# Designing a nanobody against an LLM class flavin-dependent oxidoreductase

The target is an LLM class flavin-dependent oxidoreductase from Actinomycetes.

Target sequence: MRTGIVVTARPGVEELAVLAEELGFSSFWVYDTPMVNGDPFISLGLCAKATSRIKLGIGVTSPALRSSPAAAAAVASLNAIAPGRVICGIGTGNTARRTLGMLPTKMAELEAFTASMQDLTAGRETGYTEGDLARTIKFLHVGPYVNVTDPVEFVVAAFGAKAARIAGRRGAGVISFGLLAPEAWTAFDAARREAAREAGRPRRPSPT

Starting nanobody, the first baseline: EVQLVESGGGLVQAGGSLRLSCVASGISISDDDLAWYRQPPGNERDWVATIEGTTTKYADSVKGRFTVSRDNAKNTLYLQMNSLEPEDTATYYCWDDDYEIWGQGTLVTVSS

Predicted starting complex, target first:
Amino acid sequence: MRTGIVVTARPGVEELAVLAEELGFSSFWVYDTPMVNGDPFISLGLCAKATSRIKLGIGVTSPALRSSPAAAAAVASLNAIAPGRVICGIGTGNTARRTLGMLPTKMAELEAFTASMQDLTAGRETGYTEGDLARTIKFLHVGPYVNVTDPVEFVVAAFGAKAARIAGRRGAGVISFGLLAPEAWTAFDAARREAAREAGRPRRPSPT
Amino acid sequence: EVQLVESGGGLVQAGGSLRLSCVASGISISDDDLAWYRQPPGNERDWVATIEGTTTKYADSVKGRFTVSRDNAKNTLYLQMNSLEPEDTATYYCWDDDYEIWGQGTLVTVSS
């Protein structure tokens, strides 16, 4: 992955996704910031229908915003529209949540959510806890409704060591939006390219 | 409201000591990995010290002079700063690595 664009969810966003694809961007991302912007999965569905090659990313969702079954359903449904082009970004979302005065998400919840998401979007069973109730869950009807066959790439938004270690344990990529210096920007770009390489190498523009 | 609030900064002469506090509200920091960072005037934020469980780690520039600790009953992270040098002048921030949140900072000025 060379470069990606991150935009807010709204009607008409798919026109920007088409432009990003034409300009040779490797990925196009939509924020998951409810109450601030529109729904990212509706926006990405429009982008998926309007484009044919560009990777489409949620940048990022979190356990504080959605349950893992609901998020997996959205991601697997998007993957049915844009097979193998989906990148699921996962983070705490705590920067946006503090702006809204909401309670933050802890790293243990982030890891459990990531693991559950990876299982579900691959068509596997996963453990799921709701309050005191723990159950094994999976997609019941896969073929006509969702795509759990083509892989979904996962990246973890990491601002600290604990989040980066979660990405390592889960075999997920790392993405960071904090830019402090040119060296930090280079490190973010390297992590972005590694995450895209793990999901499928983005095509570089030909010199011709 | 979820907050990390630093206090204890101020003006101190070289060779002096200060103790910084970071009080958490709206969350418990008892089981969290916590750190202190500092931002010298006109520079980027630098790591100072980390506490993970009972394990402490320090930047080379502060080893032997600074001690990080916590008091879980008071929901507070501390930084004891001894043998202060003018190079220690900075705004000091606490960081909770389990929630990925910063405090607002407290200014430490060390005069020669």
């Amino acid at each position: 992955m060379r470069t990606g664009i991150v935009v807010t969810a709204r009607p008409g966003v798919e026109e920007l996704a088409v432009l990003a694809e034409e300009l040779g961007f490797s990925s196009f991302w939509v924020y998951d910031t409810p109450m601030v912007n529109g729904d990212p999965f509706i926006s990405l569905g429009l982008c998926a229908k309007a484009t044919s090659r560009i990777k489409l990313g949620i940048g990022v969702t979190s356990p504080a915003l959605r349950s893992s079954p609901a998020a997996a359903a959205a991601v697997a449904s998007l993957n049915a529209i844009a097979p193998g082009r989906v990148i699921c970004g996962i983070g705490t979302g705590n920067t946006a949540r503090r702006t809204l005065g909401m309670l933050p998400t802890k790293m243990a919840e982030l890891e459990a959510f990531t693991a559950s998401m990876q299982d579900l979007t691959a068509g596997r069973e996963t453990g799921y806890t709701e309050g005191d109730l723990a159950r094994t869950i999976k997609f019941l009807h896969v073929g006509p409704y969702v795509n759990v066959t083509d892989p979904v790439e996962f990246v973890v938004a990491a601002f600290g060591a604990k989040a980066a270690r979660i990405a390592g344990r889960r075999g997920a990529g790392v993405i960071s939006f904090g830019l402090l210096a040119p060296e930090a920007w280079t490190a973010f770009d390297a992590a972005r390219r590694e995450a895209a390489r793990e999901a499928g190498r983005p095509r570089r523009p030909s010199p011709t | 409201e979820v907050q990390l609030v630093e206090s204890g900064g101020g003006l101190v002469q070289a060779g002096g000591s200060l103790r910084l506090s970071c009080v958490a509200s709206g969350i418990s920091i008892s089981d969290d990995d916590l750190a202190w960072y500092r931002q010298p005037p006109g520079n980027e934020r630098d790591w100072v010290a980390t506490i993970e469980g009972t394990t402490t780690k320090y930047a080379d520039s502060v080893k032997g002079r600074f001690t990080v600790s916590r008091d879980n009953a008071k929901n507070t992270l501390y930084l004891q700063m001894n043998s202060l040098e003018p190079e220690d002048t900075a705004t000091y921030y606490c960081w909770d690595d389990d929630y990925e949140i910063w405090g607002q900072g407290t200014l430490v000025t060390v005069s020669s």

Every structure and every binding outcome described here comes from computation, not from laboratory measurement. Residues are numbered sequentially along each chain shown, not by an antibody scheme.

## The acidic stretch of CDR3, and CDR1

The first candidate carries E100V, near the end of CDR3. The mutation is predicted to impair binding severely. In the baseline, the side chain of Glu100 hydrogen-bonds to the backbone of the target's Phe159 and Gly160 and packs against Met107 and Phe159. The model cannot place Val100 reliably. A likely reason is that valine's side chain is nonpolar and cannot replace those hydrogen bonds. The baseline is unchanged.

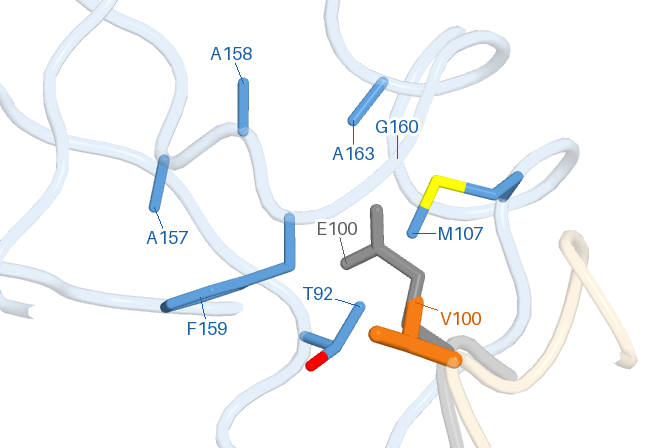
E100V in close-up, with the old side chain in gray, the new one in orange and target residues, including Met107, Phe159 and Gly160, in blue. These views use one predicted model apiece and draw its polar contacts as dashes; the description keeps to bonds found in a majority of the models.

The next candidate changes another CDR3 acid, through D98N. It is strongly disfavored by the calculation. Asp98 forms a salt bridge with the target's Lys162, packs on Lys106 and Lys162, and shares a backbone-to-backbone hydrogen bond with Met107. Asparagine is close in size but neutral, so the lost charge beside Lys162 is the probable cost, though its modelled position is uncertain. The starting design remains the baseline.

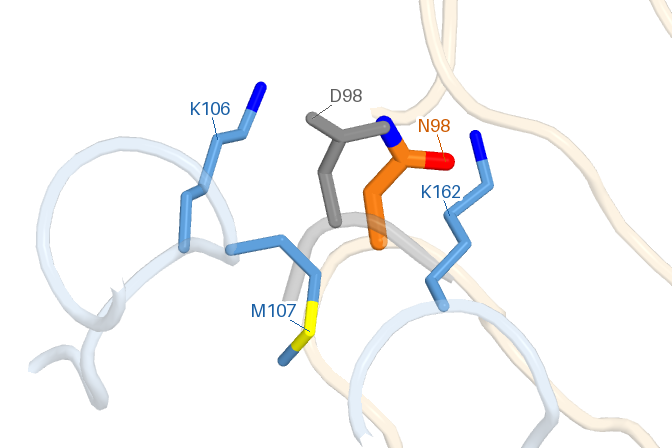
D98N in close-up, with the target's Lys106, Met107 and Lys162.

D32W/D98W puts tryptophan at one position in CDR1 and one in CDR3. This candidate is much less likely to bind, by the model. Asp32 starts out in a salt bridge with the target's Lys106, and Asp98 in one with Lys162. Neither tryptophan gets a dependable position. Two negative charges facing lysines are gone, which plausibly hurts, but the pair cannot show how much each mutation contributes. The baseline stands.

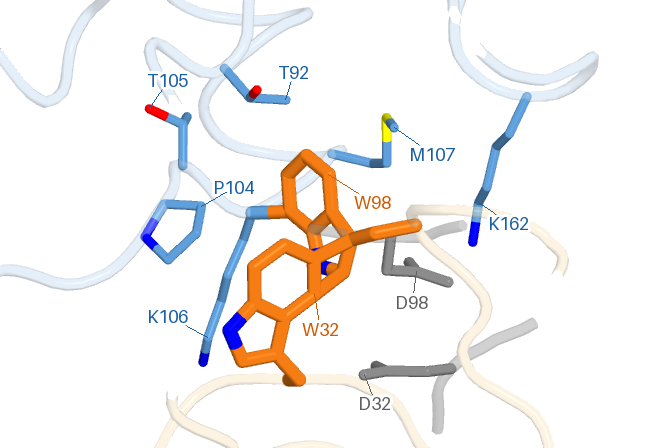
D32W/D98W in close-up, with target residues including Lys106, Met107 and Lys162.

## The start of CDR1

G26W sits at the beginning of CDR1. It is predicted to be highly damaging. Gly26 only grazes the target's Leu103, so little is lost by removing it, and Trp26 has no reliable placement. The contacts therefore do not explain the size of the drop. The baseline is kept.

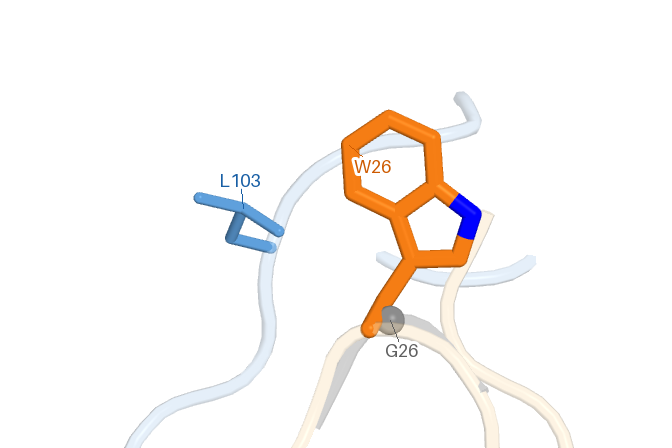
G26W in close-up, laid onto the earlier design's pose, with the target's Leu103.

I27Y/E52D pairs a CDR1 mutation with one in CDR2. The candidate is predicted to improve binding, and it becomes the new baseline. Ile27 packs on the target's Pro104, whereas Tyr27 packs on neighboring Leu103. Glu52 has only a marginal contact with Arg165, and Asp52 has no lasting one. Elsewhere, the binder's Val2 and Tyr99 also come to pack on Leu103, and Val2 gains a backbone hydrogen bond to Arg98. Extra nonpolar contact around Leu103 may help, but the two mutations were never separated.

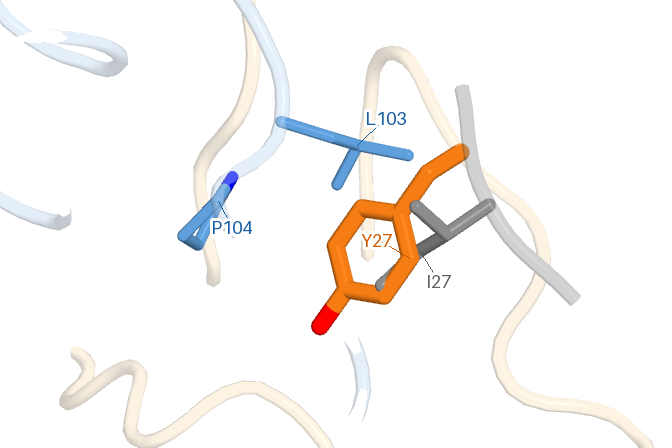
I27Y in close-up, with the target's Leu103 and Pro104.

## The far end of CDR3 and its neighbors

I101W enlarges a hydrophobic residue at the end of CDR3. The result is a predicted loss. Trp101 packs on the target's Arg98 and Pro104, just as Ile101 does. Around Lys162 the contacts reshuffle: the binder's Asp97 gains a salt bridge but loses a hydrogen bond to the lysine's backbone, Glu100 gains one there, and Asp33 and Asp98 no longer pack on it. The larger side chain may disturb its surroundings without adding contacts of its own. The I27Y/E52D design remains the baseline.

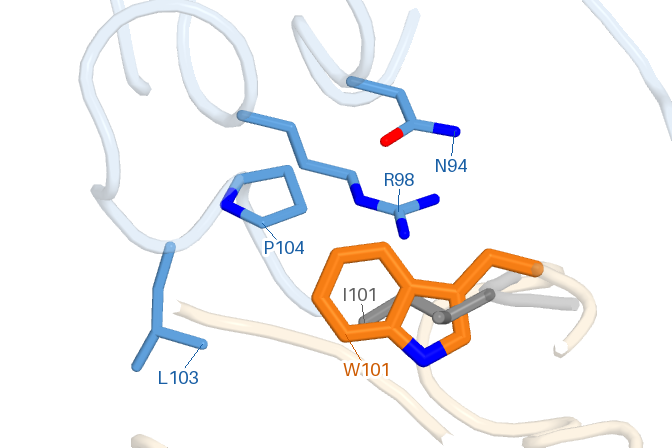
I101W in close-up, with the old binder laid onto the new pose and the target's Asn94, Arg98, Leu103 and Pro104.

I29L/Y99F combines a subtle CDR1 change with the removal of a hydroxyl in CDR3. The calculation disfavors it. Neither Ile29 nor Leu29 holds a steady contact with the target. Phe99 keeps everything listed for Tyr99: a hydrogen bond from its backbone to Asn94, and packing on Leu103, Pro104, Thr105 and Lys106. The contacts offer no explanation, and the pair leaves the source of the loss open. The baseline does not move.

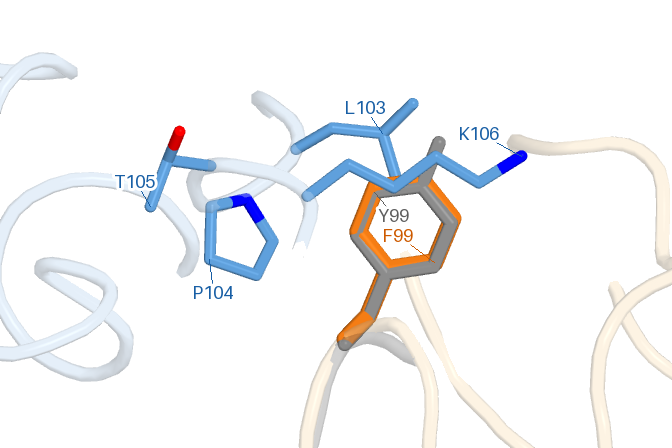
Y99F in close-up, with the old binder laid onto the new pose and the target's Leu103, Pro104, Thr105 and Lys106.

D97W replaces a small CDR3 acid with a large aromatic. The candidate is far less likely to bind, by the model. The side chain of Asp97 hydrogen-bonds to the backbone of the target's Ala161 and Lys162 and packs on Lys162. Trp97 cannot be positioned with confidence. Its much greater bulk is a plausible problem where a compact side chain had fitted. The baseline holds.

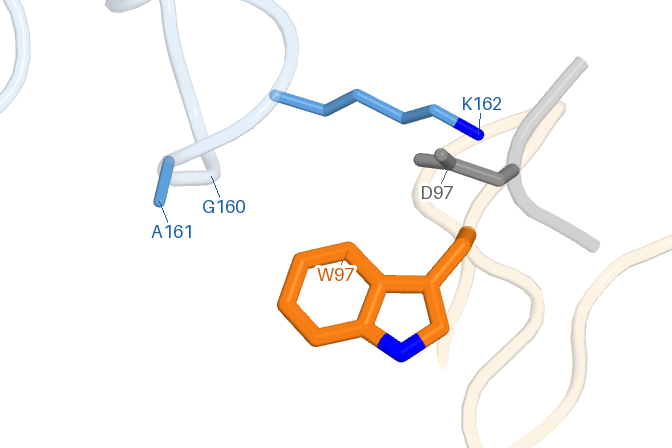
D97W in close-up, with the target's Gly160, Ala161 and Lys162.

Y99V shrinks the CDR3 side chain next to Asp98. It is predicted to be advantageous, and the baseline now includes it. Val99 keeps the backbone hydrogen bond to the target's Asn94 and the packing on Pro104 and Lys106, while giving up Leu103 and Thr105. Nearby, the binder's Tyr27 shifts from Leu103 to Pro104, Val2 shifts from Leu103 to Arg98, and the backbone of Ser28 gains a hydrogen bond to Lys106. Asp98 stops packing on Lys106. A smaller nonpolar residue may simply let its neighbors settle better.

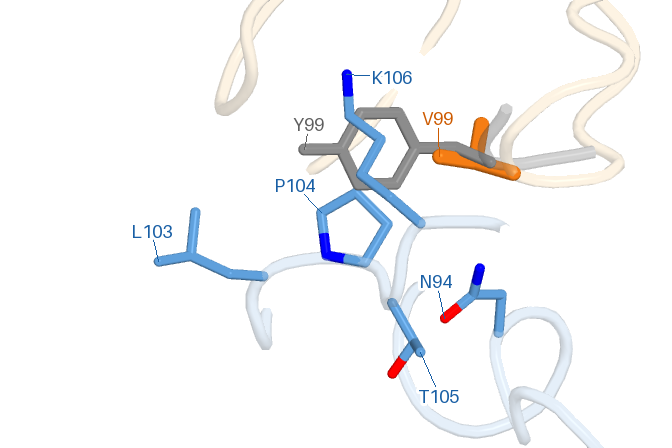
Y99V in close-up, with target residues including Asn94, Leu103, Pro104 and Lys106.

## CDR1 and CDR3 around the target's lysines

S30R/D32E places two mutations in CDR1. Together they are predicted to impair binding badly. Ser30 lies at the fringe of the target's Lys106, while Asp32 packs on that lysine and forms a salt bridge with it. Neither new side chain has a trustworthy position. Arg30 would bring positive charge towards a lysine, which may be unfavorable, but Glu32 could share the blame. The Y99V design remains the baseline.

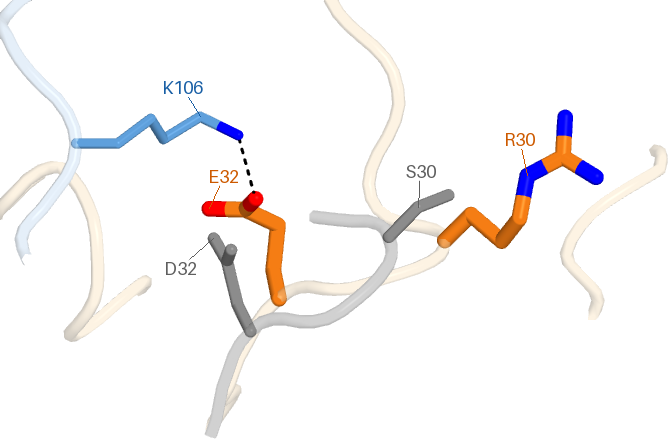
S30R/D32E in close-up, with the target's Lys106.

D33A/D98N neutralizes one acid in CDR1 and one in CDR3. The outcome is a large predicted loss. Both new residues still pack on the target's Lys162, and Asn98 keeps its backbone hydrogen bond with Met107, but both salt bridges to Lys162 disappear. The binder's Asp52 picks up a salt bridge to that lysine, and Asp97 packs on Gly160. These gains apparently do not make up for the two lost charges. The baseline carries on as before.

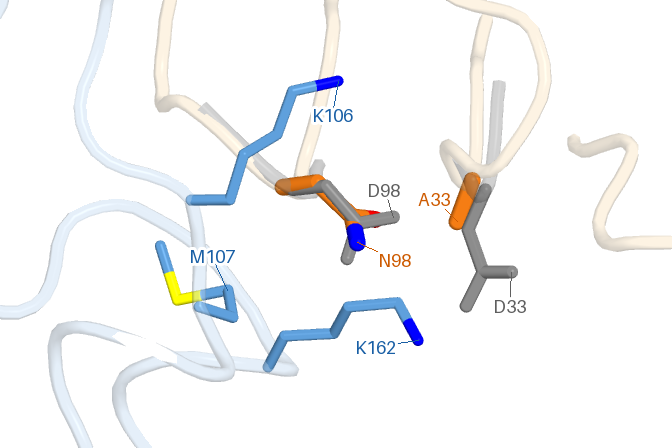
D33A/D98N in close-up, with the target's Lys106, Met107 and Lys162.

G26R adds a long, positively charged side chain at the start of CDR1. Predicted binding is essentially unchanged, so the mutation is tolerated but not carried forward. Arg26 makes no steady contact with the target. Around it, Val2 moves from the target's Arg98 to Met102, Tyr27 moves from Pro104 to Leu103, and Val99 adds packing on Leu103. These exchanges seem to balance out.

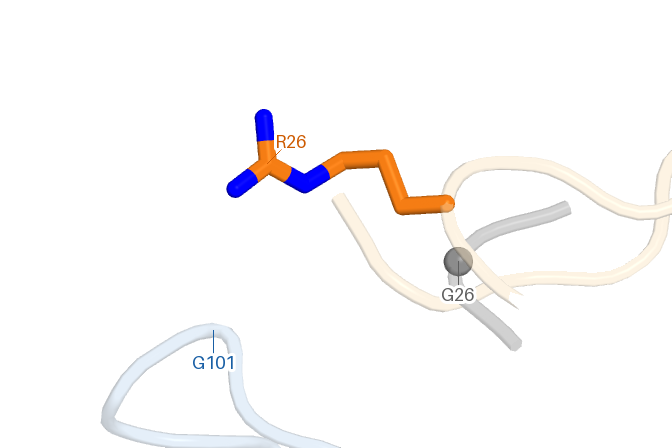
G26R in close-up, with the target's Gly101.

D97S keeps a small polar residue in CDR3 but removes its charge. The candidate is less likely to bind, by the model. Ser97 still packs on the target's Lys162 but loses the side-chain hydrogen bonds to the backbone of Ala161 and Lys162. The binder's Trp95 also stops packing on Phe159, and that lost aromatic contact may be part of the cost. The baseline keeps Asp97.

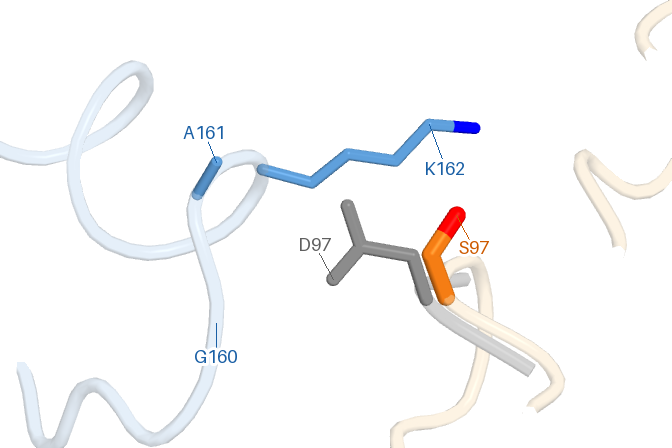
D97S in close-up, with the target's Gly160, Ala161 and Lys162.

D98Q exchanges the CDR3 acid for a longer, neutral side chain. It is predicted to be severely damaging. Gln98 packs on the target's Lys106, Met107 and Lys162 and retains the backbone hydrogen bond with Met107, yet the salt bridge to Lys162 is gone. Asp97 also loses its hydrogen bond to the backbone of Ala161. Ample packing apparently cannot stand in for the negative charge. The baseline is retained.

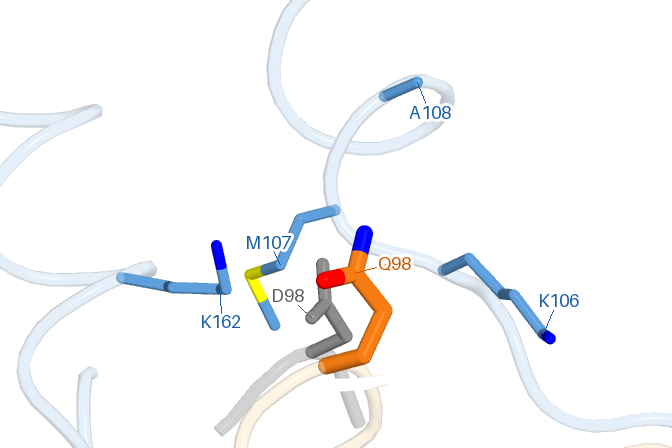
D98Q in close-up, with the target's Lys106, Met107, Ala108 and Lys162.

## The end of CDR3, and CDR2

I101W returns, this time beside Val99 instead of Tyr99. The calculation favors it, and this candidate becomes the baseline. Ile101 packs only on the target's Arg98 here. Trp101 packs on Asn94, Arg98 and Pro104, and its side chain hydrogen-bonds to the backbone of Asn94. Val2 loses its contacts with Arg98 in exchange. The broad aromatic probably pays off by covering more surface, which it did not do beside Tyr99.

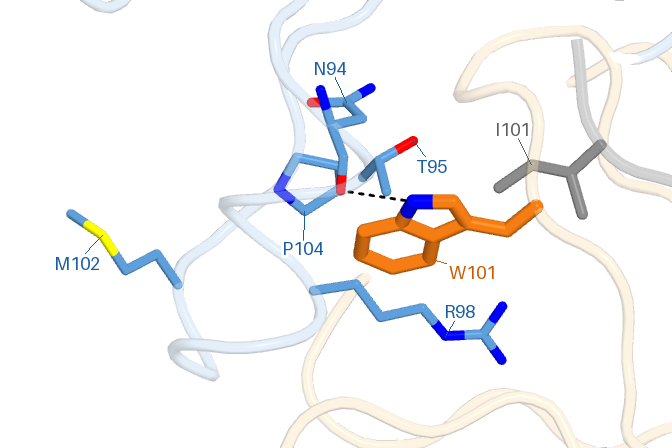
I101W in close-up, with target residues including Asn94, Arg98 and Pro104.

G53K introduces a positive charge in CDR2. The model sees practically no difference. Neither Gly53 nor Lys53 holds a steady contact with the target, which fits the neutral result. The baseline stays as it is.

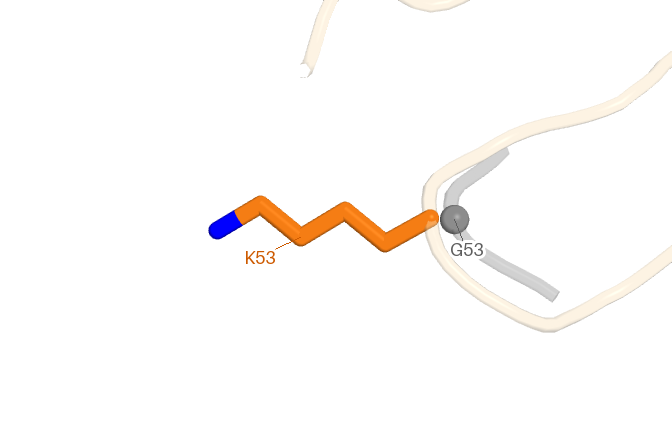
G53K in close-up, where no target residue is near enough to be drawn.

W95Y trades one CDR3 aromatic for a smaller one. It is predicted to impair binding. Trp95 packs on the target's Phe159, while Tyr95 has only glancing contact with Phe159 and Gly160. The smaller ring system probably covers less of this nonpolar patch. Trp95 is kept.

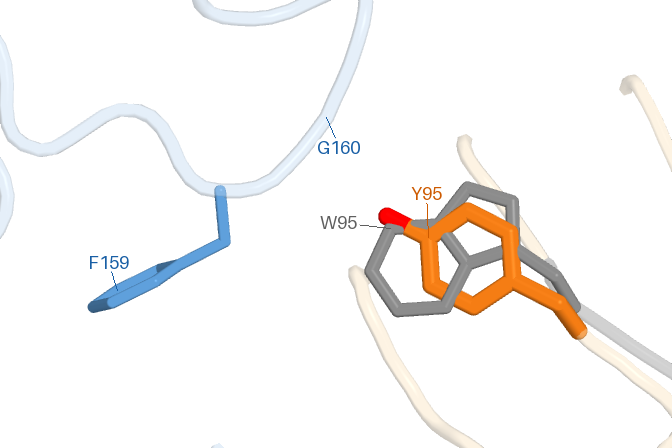
W95Y in close-up, with the target's Phe159 and Gly160.

D97S comes up again, now in the presence of Trp101. This time predicted binding stays about level. Ser97 again packs on the target's Lys162 without the hydrogen bonds to the backbone of Ala161 and Lys162, and Asp33 stops packing on that lysine. Unlike before, Trp95 keeps its packing on Phe159, which may be why the change is tolerated. The baseline retains Asp97.

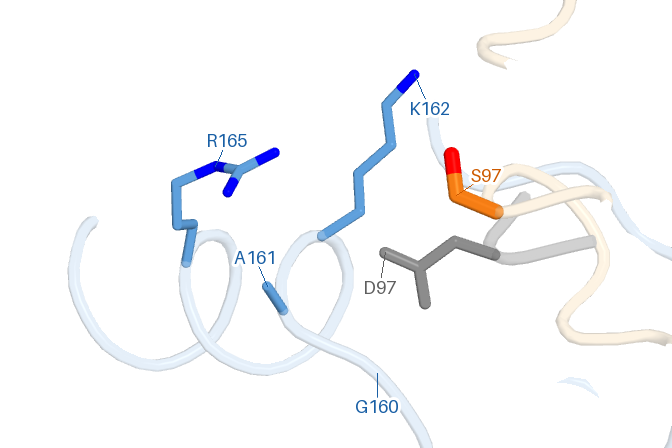
D97S in close-up, with the target's Gly160, Ala161, Lys162 and Arg165.

## The best design and what this target wants

The overall best is the baseline carrying I27Y/E52D, Y99V and I101W. It is predicted to bind far better than the starting design, with moderate confidence in its modelled interface.

Best design: EVQLVESGGGLVQAGGSLRLSCVASGYSISDDDLAWYRQPPGNERDWVATIDGTTTKYADSVKGRFTVSRDNAKNTLYLQMNSLEPEDTATYYCWDDDVEWWGQGTLVTVSS

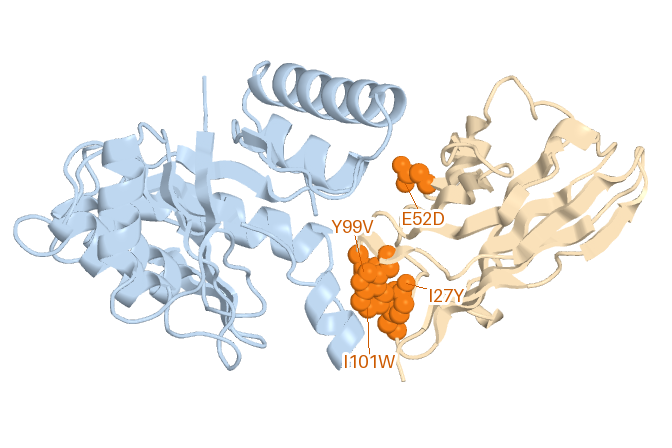
The whole final complex, with the target in pale blue, the binder in pale orange and the side chains that differ from the start as orange spheres.

The predictions most clearly favor a negative charge at binder position 98, facing the target's Lys162. Neutral asparagine and glutamine each fail there alone, even when glutamine packs well. Glu100 also appears important for its hydrogen bonds to the backbone of Phe159 and Gly160, though only valine was tried. Asp32 and Asp33 face Lys106 and Lys162, and keeping them is sensible, but they were changed only alongside other residues.

Position 95 favors tryptophan over tyrosine against Phe159. Position 97 favors a compact polar residue: tryptophan is strongly disfavored, while serine is costly in one background and neutral in another. Near Asn94, Arg98 and Pro104, valine at 99 and tryptophan at 101 work well together, whereas tryptophan beside Tyr99 does not. The gain from Tyr27 and Asp52 belongs to the pair.

At position 26, arginine is tolerated and tryptophan is not, so length alone is not the issue. Position 53 has little influence, at least with lysine. One untested concern is the binder's Glu44, which lies close to the target's Glu183, where like charges may repel.